# Fitting a minibinder to a polyprenyl synthetase family protein

The site on this target, a polyprenyl synthetase family protein from the Terrabacteria group, posed a mixed chemical problem. Its helices presented leucine, valine, methionine and aromatic side chains close to arginines, lysines and glutamates. A binder had to cover the nonpolar surface while leaving the charged groups either paired or in water.

Target sequence: MDEKLFSARMAEYKSAVDKYLDACLEETQCASYHKLTDSMHYSLTAGGKRLRAILVLEFYRICGGDVEKALPVACGVEMLHTYSLIHDDLPVMDNDDLRRGKPSNHKVFGECTATLAGDALQALAFETVLRPAPRAARAQMRTGPGKCRGTRGHLRRPAARP

Starting minibinder, 69 residues: DDDDDDDISESDVKLIFEELENGDNPTRFIELFRDNPDTVDSIILAVRRRLDPKGRTKFLAIIDAIIDN

Computed backbone of the complex, before any changes:
Amino acid sequence: MDEKLFSARMAEYKSAVDKYLDACLEETQCASYHKLTDSMHYSLTAGGKRLRAILVLEFYRICGGDVEKALPVACGVEMLHTYSLIHDDLPVMDNDDLRRGKPSNHKVFGECTATLAGDALQALAFETVLRPAPRAARAQMRTGPGKCRGTRGHLRRPAARP
Amino acid sequence: DDDDDDDISESDVKLIFEELENGDNPTRFIELFRDNPDTVDSIILAVRRRLDPKGRTKFLAIIDAIIDN
């Protein structure tokens, strides 16, 4: 495989994964526990090469699939990876204070919040894989007068000409 | 300076891309998911559901290589 083609495909896939992950996190921002959602966001967006997610997209493309339809699965895999890293860094596990050159999740948010953020990412991963894609395209398509809200009556037909 | 969070490199990913494009048995791809069999099952079902019948046939051939080991 040509190096330029490989690098371009990697960048395209990573950009698509990052954008989809951001959309998933935005849909979870309504939680009443802001510290939890901040902790999830911190680790999921802490930078990463997204290599597992990228491989899911390429595998799906090779099978003849439309790559955009595989984004929920690719992003779910990335969420599971992030969950495992948060829990592995905990003091009772590997006791790591750094991840990707930044403070680990529990150093920023505490062990309780970090543990819950990992659990929440696991749950979000399965929800993301099982649900339809985010409704972003429908939300961007204004539903203005196109709503089926007819006048006072239903479709009328003249009795003589029904 | 590599972080322990990634078991694979970009050069590994390039090799896997070439295995998949050439129709070779994707041994490295399979090994990435072997350590988490319950997670693999969930991913397999979700990907299979999103493919048309032709894509499902190719997908299942790859998955059978994992199972038969």

All structures and binding outcomes described here were predicted by computation, not measured. Each candidate carried one mutation and was compared with the parent sequence, the best design up to that point.

## 1. L51Y

L51Y probably left the binder holding the target less tightly, according to the prediction. The leucine, in the loop after binder helix 3, had rested against target Y60 and C63. Tyrosine may have been too bulky or rigid there, but the candidate could not be placed reliably, so its contacts remained unknown.

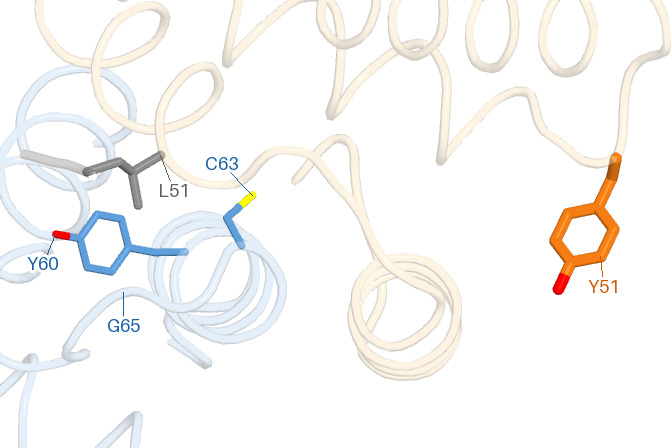
L51Y laid onto the parent's pose, with the old side chain gray, the new one orange, and target Y60, C63 and G65 blue. Each close-up shows one of several predicted models, with close polar atoms joined by dashes; the description keeps to bonds found in a majority of the models.

## 2. E10V

With E10V in helix 1, the binder's predicted affinity held steady. The glutamate had lain against target M10, whereas valine met target F6. One nonpolar contact apparently replaced another, suggesting that the charge was dispensable. The parent sequence was kept.

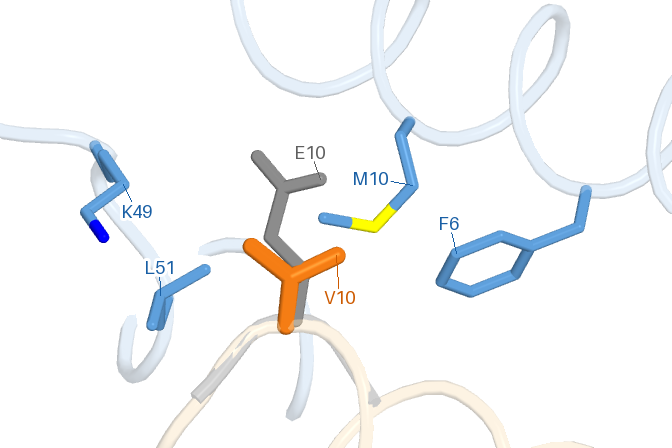
E10V with target F6, M10, K49 and L51.

## 3. E21K

E21K was computed to be binding-neutral and was not adopted. This helix 1 glutamate had formed a salt bridge with target R9 and touched target I62, but it also lay near the like charge of target E58. Lysine only grazed target I62. Losing an attraction and a repulsion together may have left the balance unchanged.

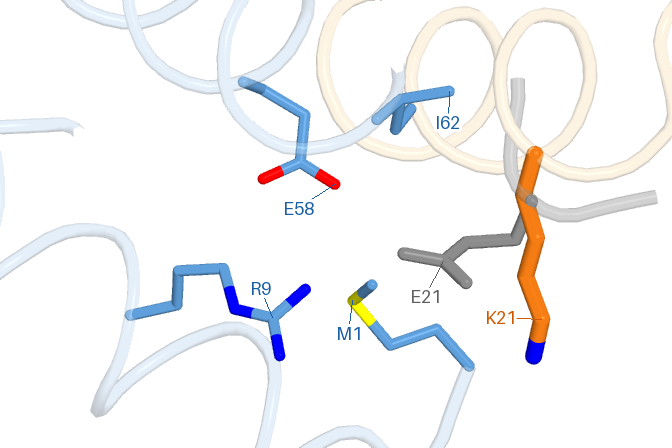
E21K with target M1, R9, E58 and I62.

## 4. L51M

Modelled binding after L51M remained comparable, and leucine was retained. Methionine kept the contact with target Y60 but not C63, while neighboring binder R50 lost its hold on target Y60 and V73. A flexible chain seemed easier to accommodate in this loop than the tyrosine ring.

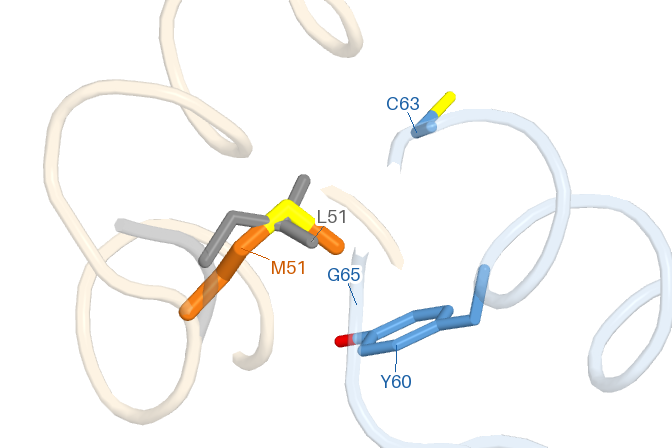
L51M with target Y60, C63 and G65.

## 5. R50G

R50G probably left the binder bound far more tightly, as modelled, and this candidate became the parent sequence. The arginine, at the end of helix 3, had lain against target Y60, P72 and V73 and hydrogen-bonded to the backbone of target K69 and V129. Glycine preserved only the hydrogen bond from its own backbone to target Y60.

These local losses did not explain the gain, but contacts also changed elsewhere. Binder I43 moved from target V77 to R52 and L55, binder D4 reached target R100, and binder E21 and K58 ceased packing against target I62. Removing the long side chain may have let helix 3 settle into a better position.

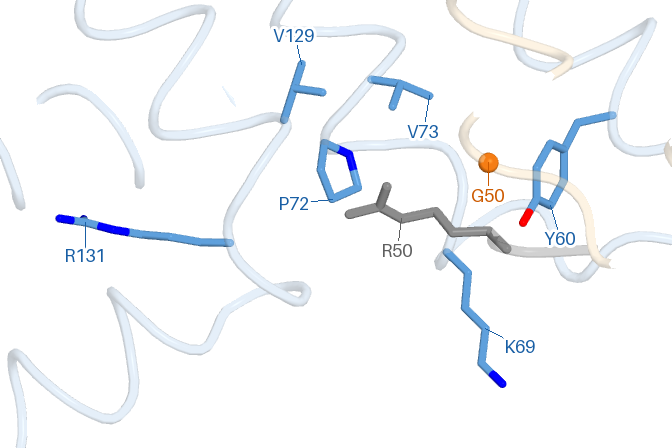
R50G with target Y60, K69, P72, V73, V129 and R131.

## 6. I16V

When the binder carried I16V, its predicted affinity fell. Isoleucine in helix 1 had contacted target L55, and valine touched both L55 and F59 of the target. The added partner gave no explanation for the decline, although the smaller side chain may have filled the space less snugly.

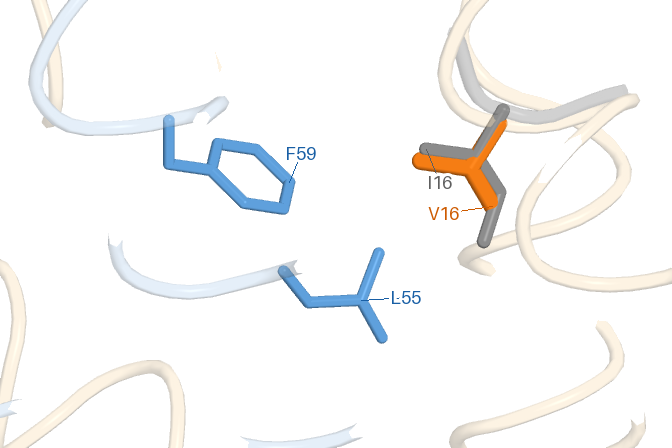
I16V with target L55 and F59.

## 7. I62E

I62E was a large loss for predicted binding. Binder I62, in helix 4, had only brushed target F59, I62 and C63. Glutamate made no lasting contact with the target, and binder A46 lost target V56. Such light contacts hardly accounted for the effect. A charge beside a nonpolar patch may have been costly to desolvate, or may have disturbed the binder's own packing.

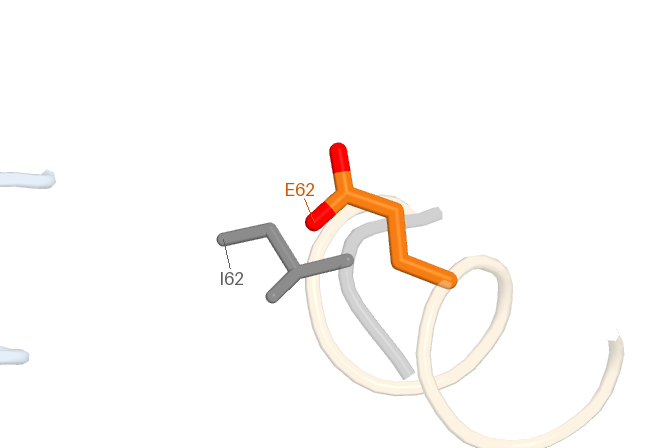
I62E, with the parent binder laid onto the new pose and no target residue near enough to draw.

## 8. V47M

Computed binding after V47M deteriorated sharply. In the parent sequence, this helix 3 valine sat against target V56 and F59, whereas methionine reached target F59 and Y60. Binder I8 lost target L55, binder T39 lost target R52, and the salt bridge from binder E21 to target R9 broke. Such scattered losses suggested that the longer side chain had displaced the binder.

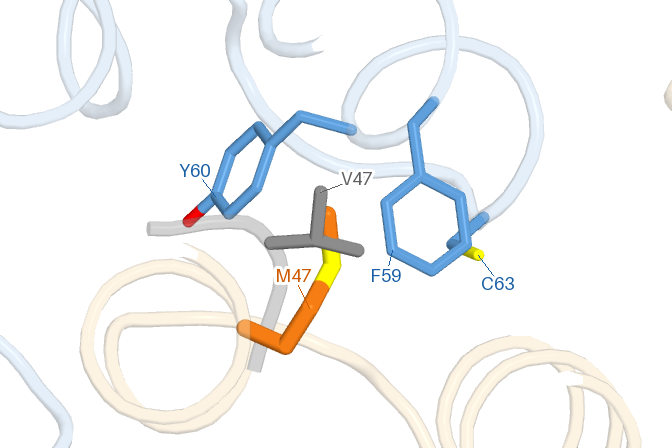
V47M, with the parent binder laid onto the new pose, beside target F59, Y60 and C63.

## 9. E10D

By prediction, E10D probably left the binder attached far less tightly. Glutamate now lay against target F6 and M10, but aspartate merely skimmed target F6, K49 and L51. The mutation preserved the charge and removed one methylene group. Since valine had been tolerated in the earlier parent, the position seemed to need enough nonpolar surface to meet the target.

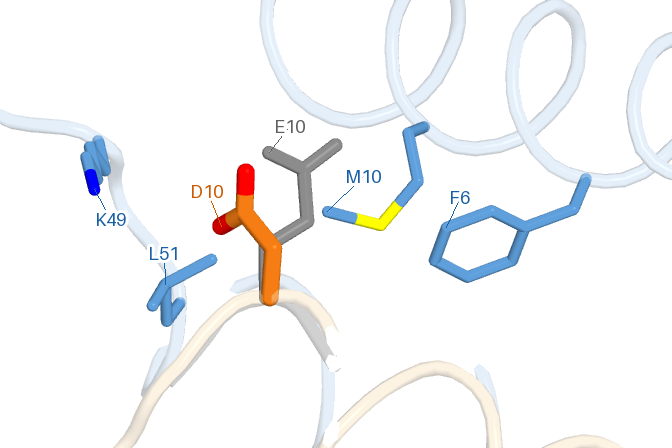
E10D with target F6, M10, K49 and L51.

## 10. F59I

With F59I in helix 4, the binder's modelled affinity fell steeply. The phenylalanine had spanned target F59 and C63, and isoleucine reached only the former. Binder D2 gained a salt bridge to target K49, but binder D4, I8 and E21 lost target R100, L55 and R9, respectively. The branched side chain apparently could not replace the reach and flat face of the ring.

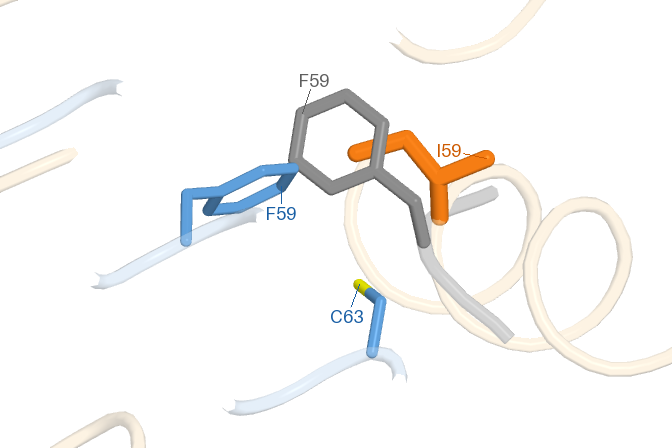
Binder mutation F59I with target F59 and C63.

## 11. E10F

E10F was binding-neutral in the prediction and was not carried forward. Phenylalanine contacted target F6 and M10, just as glutamate had. This supported the inference that nonpolar contact mattered more here than charge, although extra bulk brought no evident reward.

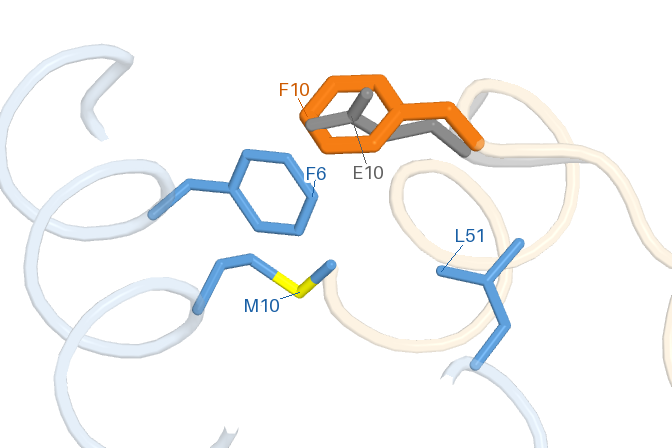
E10F with target F6, M10 and L51.

## 12. E18R

Predicted binding after E18R remained comparable, so the parent sequence stood. The helix 1 glutamate had touched target M1 and hydrogen-bonded to its backbone. Arginine scarcely reached that residue, while binder D3 gained a contact with target R100. A hydrogen bond to a presumably mobile chain end may have been worth little.

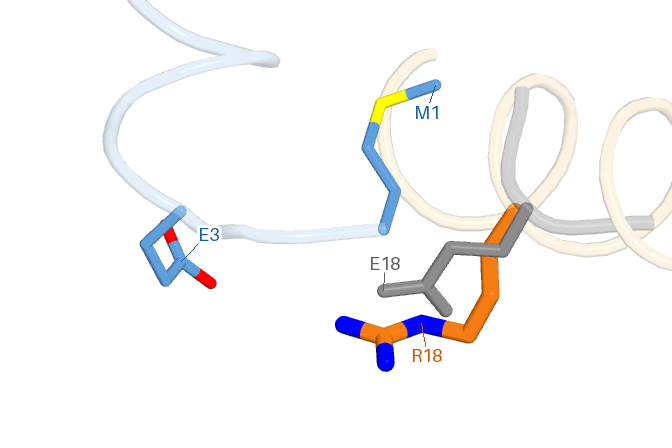
E18R with target M1 and E3.

## 13. I43M

I43M probably loosened binding greatly, judging by the computation. From helix 3, isoleucine had nestled against target R52, L55 and V56. Methionine left this patch and only grazed target V73. Binder F17 gained target L55, but binder I8, E21 and T39 lost the same contacts as with V47M. This helix face appeared to favor compact, branched side chains.

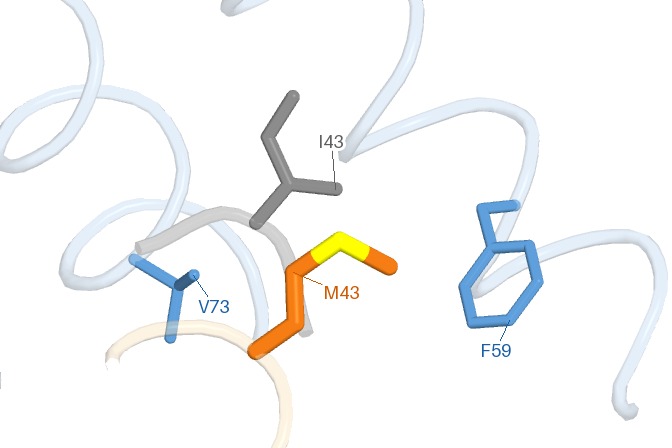
I43M, with the parent binder laid onto the new pose, beside target F59 and V73.

## 14. S42G

Once the binder carried S42G, its predicted affinity rose, and this candidate became the parent sequence. Serine and glycine alike made only glancing contact with target V77 from helix 3. Elsewhere, binder I8, F17 and I43 gained target R52, L55 and F59, respectively, while binder T39 lost target R52. Glycine usually destabilizes a helix, but here it may have allowed other nonpolar side chains to sit closer to the target.

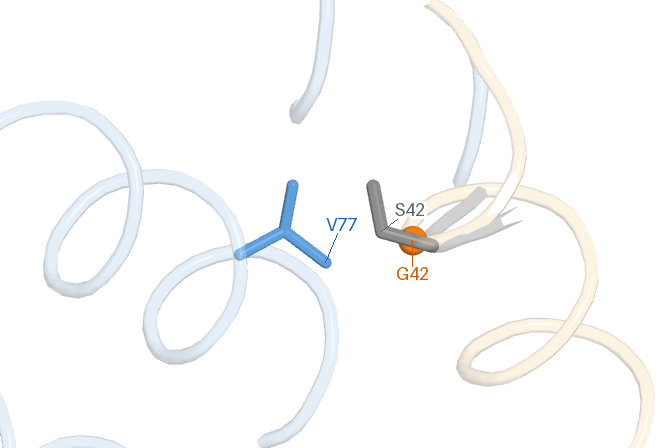
S42G with target V77.

## 15. R49A

R49A was neutral for modelled binding and was set aside. The helix 3 arginine had leaned on target V129, whereas alanine found no consistent partner. That contact seemed to contribute little.

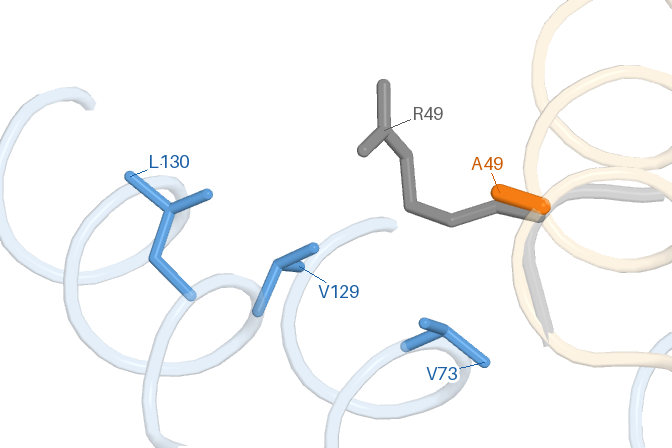
R49A with target V73, V129 and L130.

## 16. D5E

Predicted binding after D5E deteriorated. The aspartate, in the binder's acidic N-terminal loop, had touched target L85 and formed a salt bridge with target R99. Glutamate still lay against that arginine but made neither original interaction. Binder T39 regained target R52, while binder I8, E10 and F17 lost target L51, K49 and L55, respectively. The extra methylene may have carried the carboxylate out of pairing position.

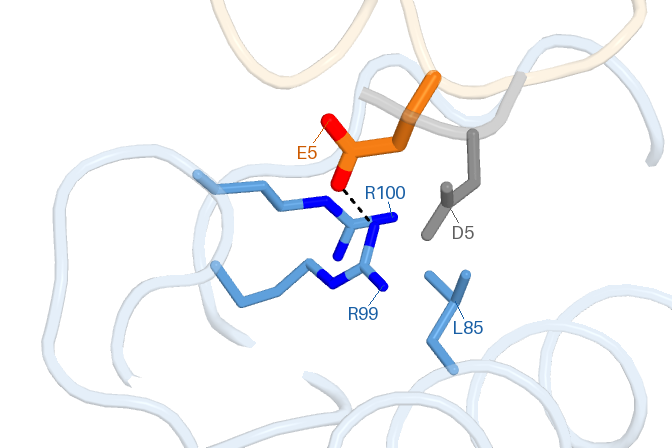
D5E with target L85, R99 and R100.

## The resulting design

The best design carried R50G and S42G and was predicted to bind far better than the starting minibinder, with a confidently modelled interface.

Final sequence: DDDDDDDISESDVKLIFEELENGDNPTRFIELFRDNPDTVDGIILAVRRGLDPKGRTKFLAIIDAIIDN

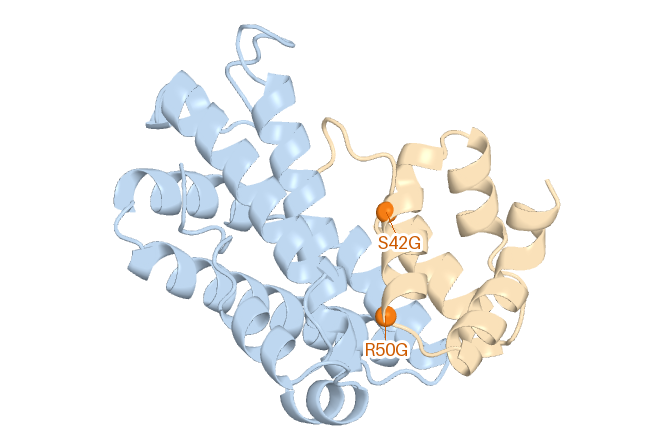
The final complex, with the target pale blue, the binder pale orange, and the changes S42G and R50G as orange spheres.

## What the target asked of a binder

The predictions favored a nonpolar core built around target L55 and F59. Binder V13, I16, F17 and L20 supplied one face, with F17 reaching toward target F6, M10 and Y13. Branched binder I43 and V47 and aromatic binder F59 supplied the other. Glycine was preferred at binder positions 42 and 50, apparently because it helped this core to seat. Binder position 51 accepted leucine or methionine, and position 10 accepted glutamate, valine or phenylalanine.

Around the core, binder D5, D6 and K14 paired with target R99, R52 and E3, although only D5 was tested. Binder positions 18, 21 and 49 tolerated the mutations tried.

On the binder, the predictions disfavored methionine at 43 or 47, tyrosine at 51, glutamate at 62, and smaller side chains at 16 or 59. They also disfavored exchanging aspartate and glutamate at 5 or 10, where keeping the charge did not make up for changing the length.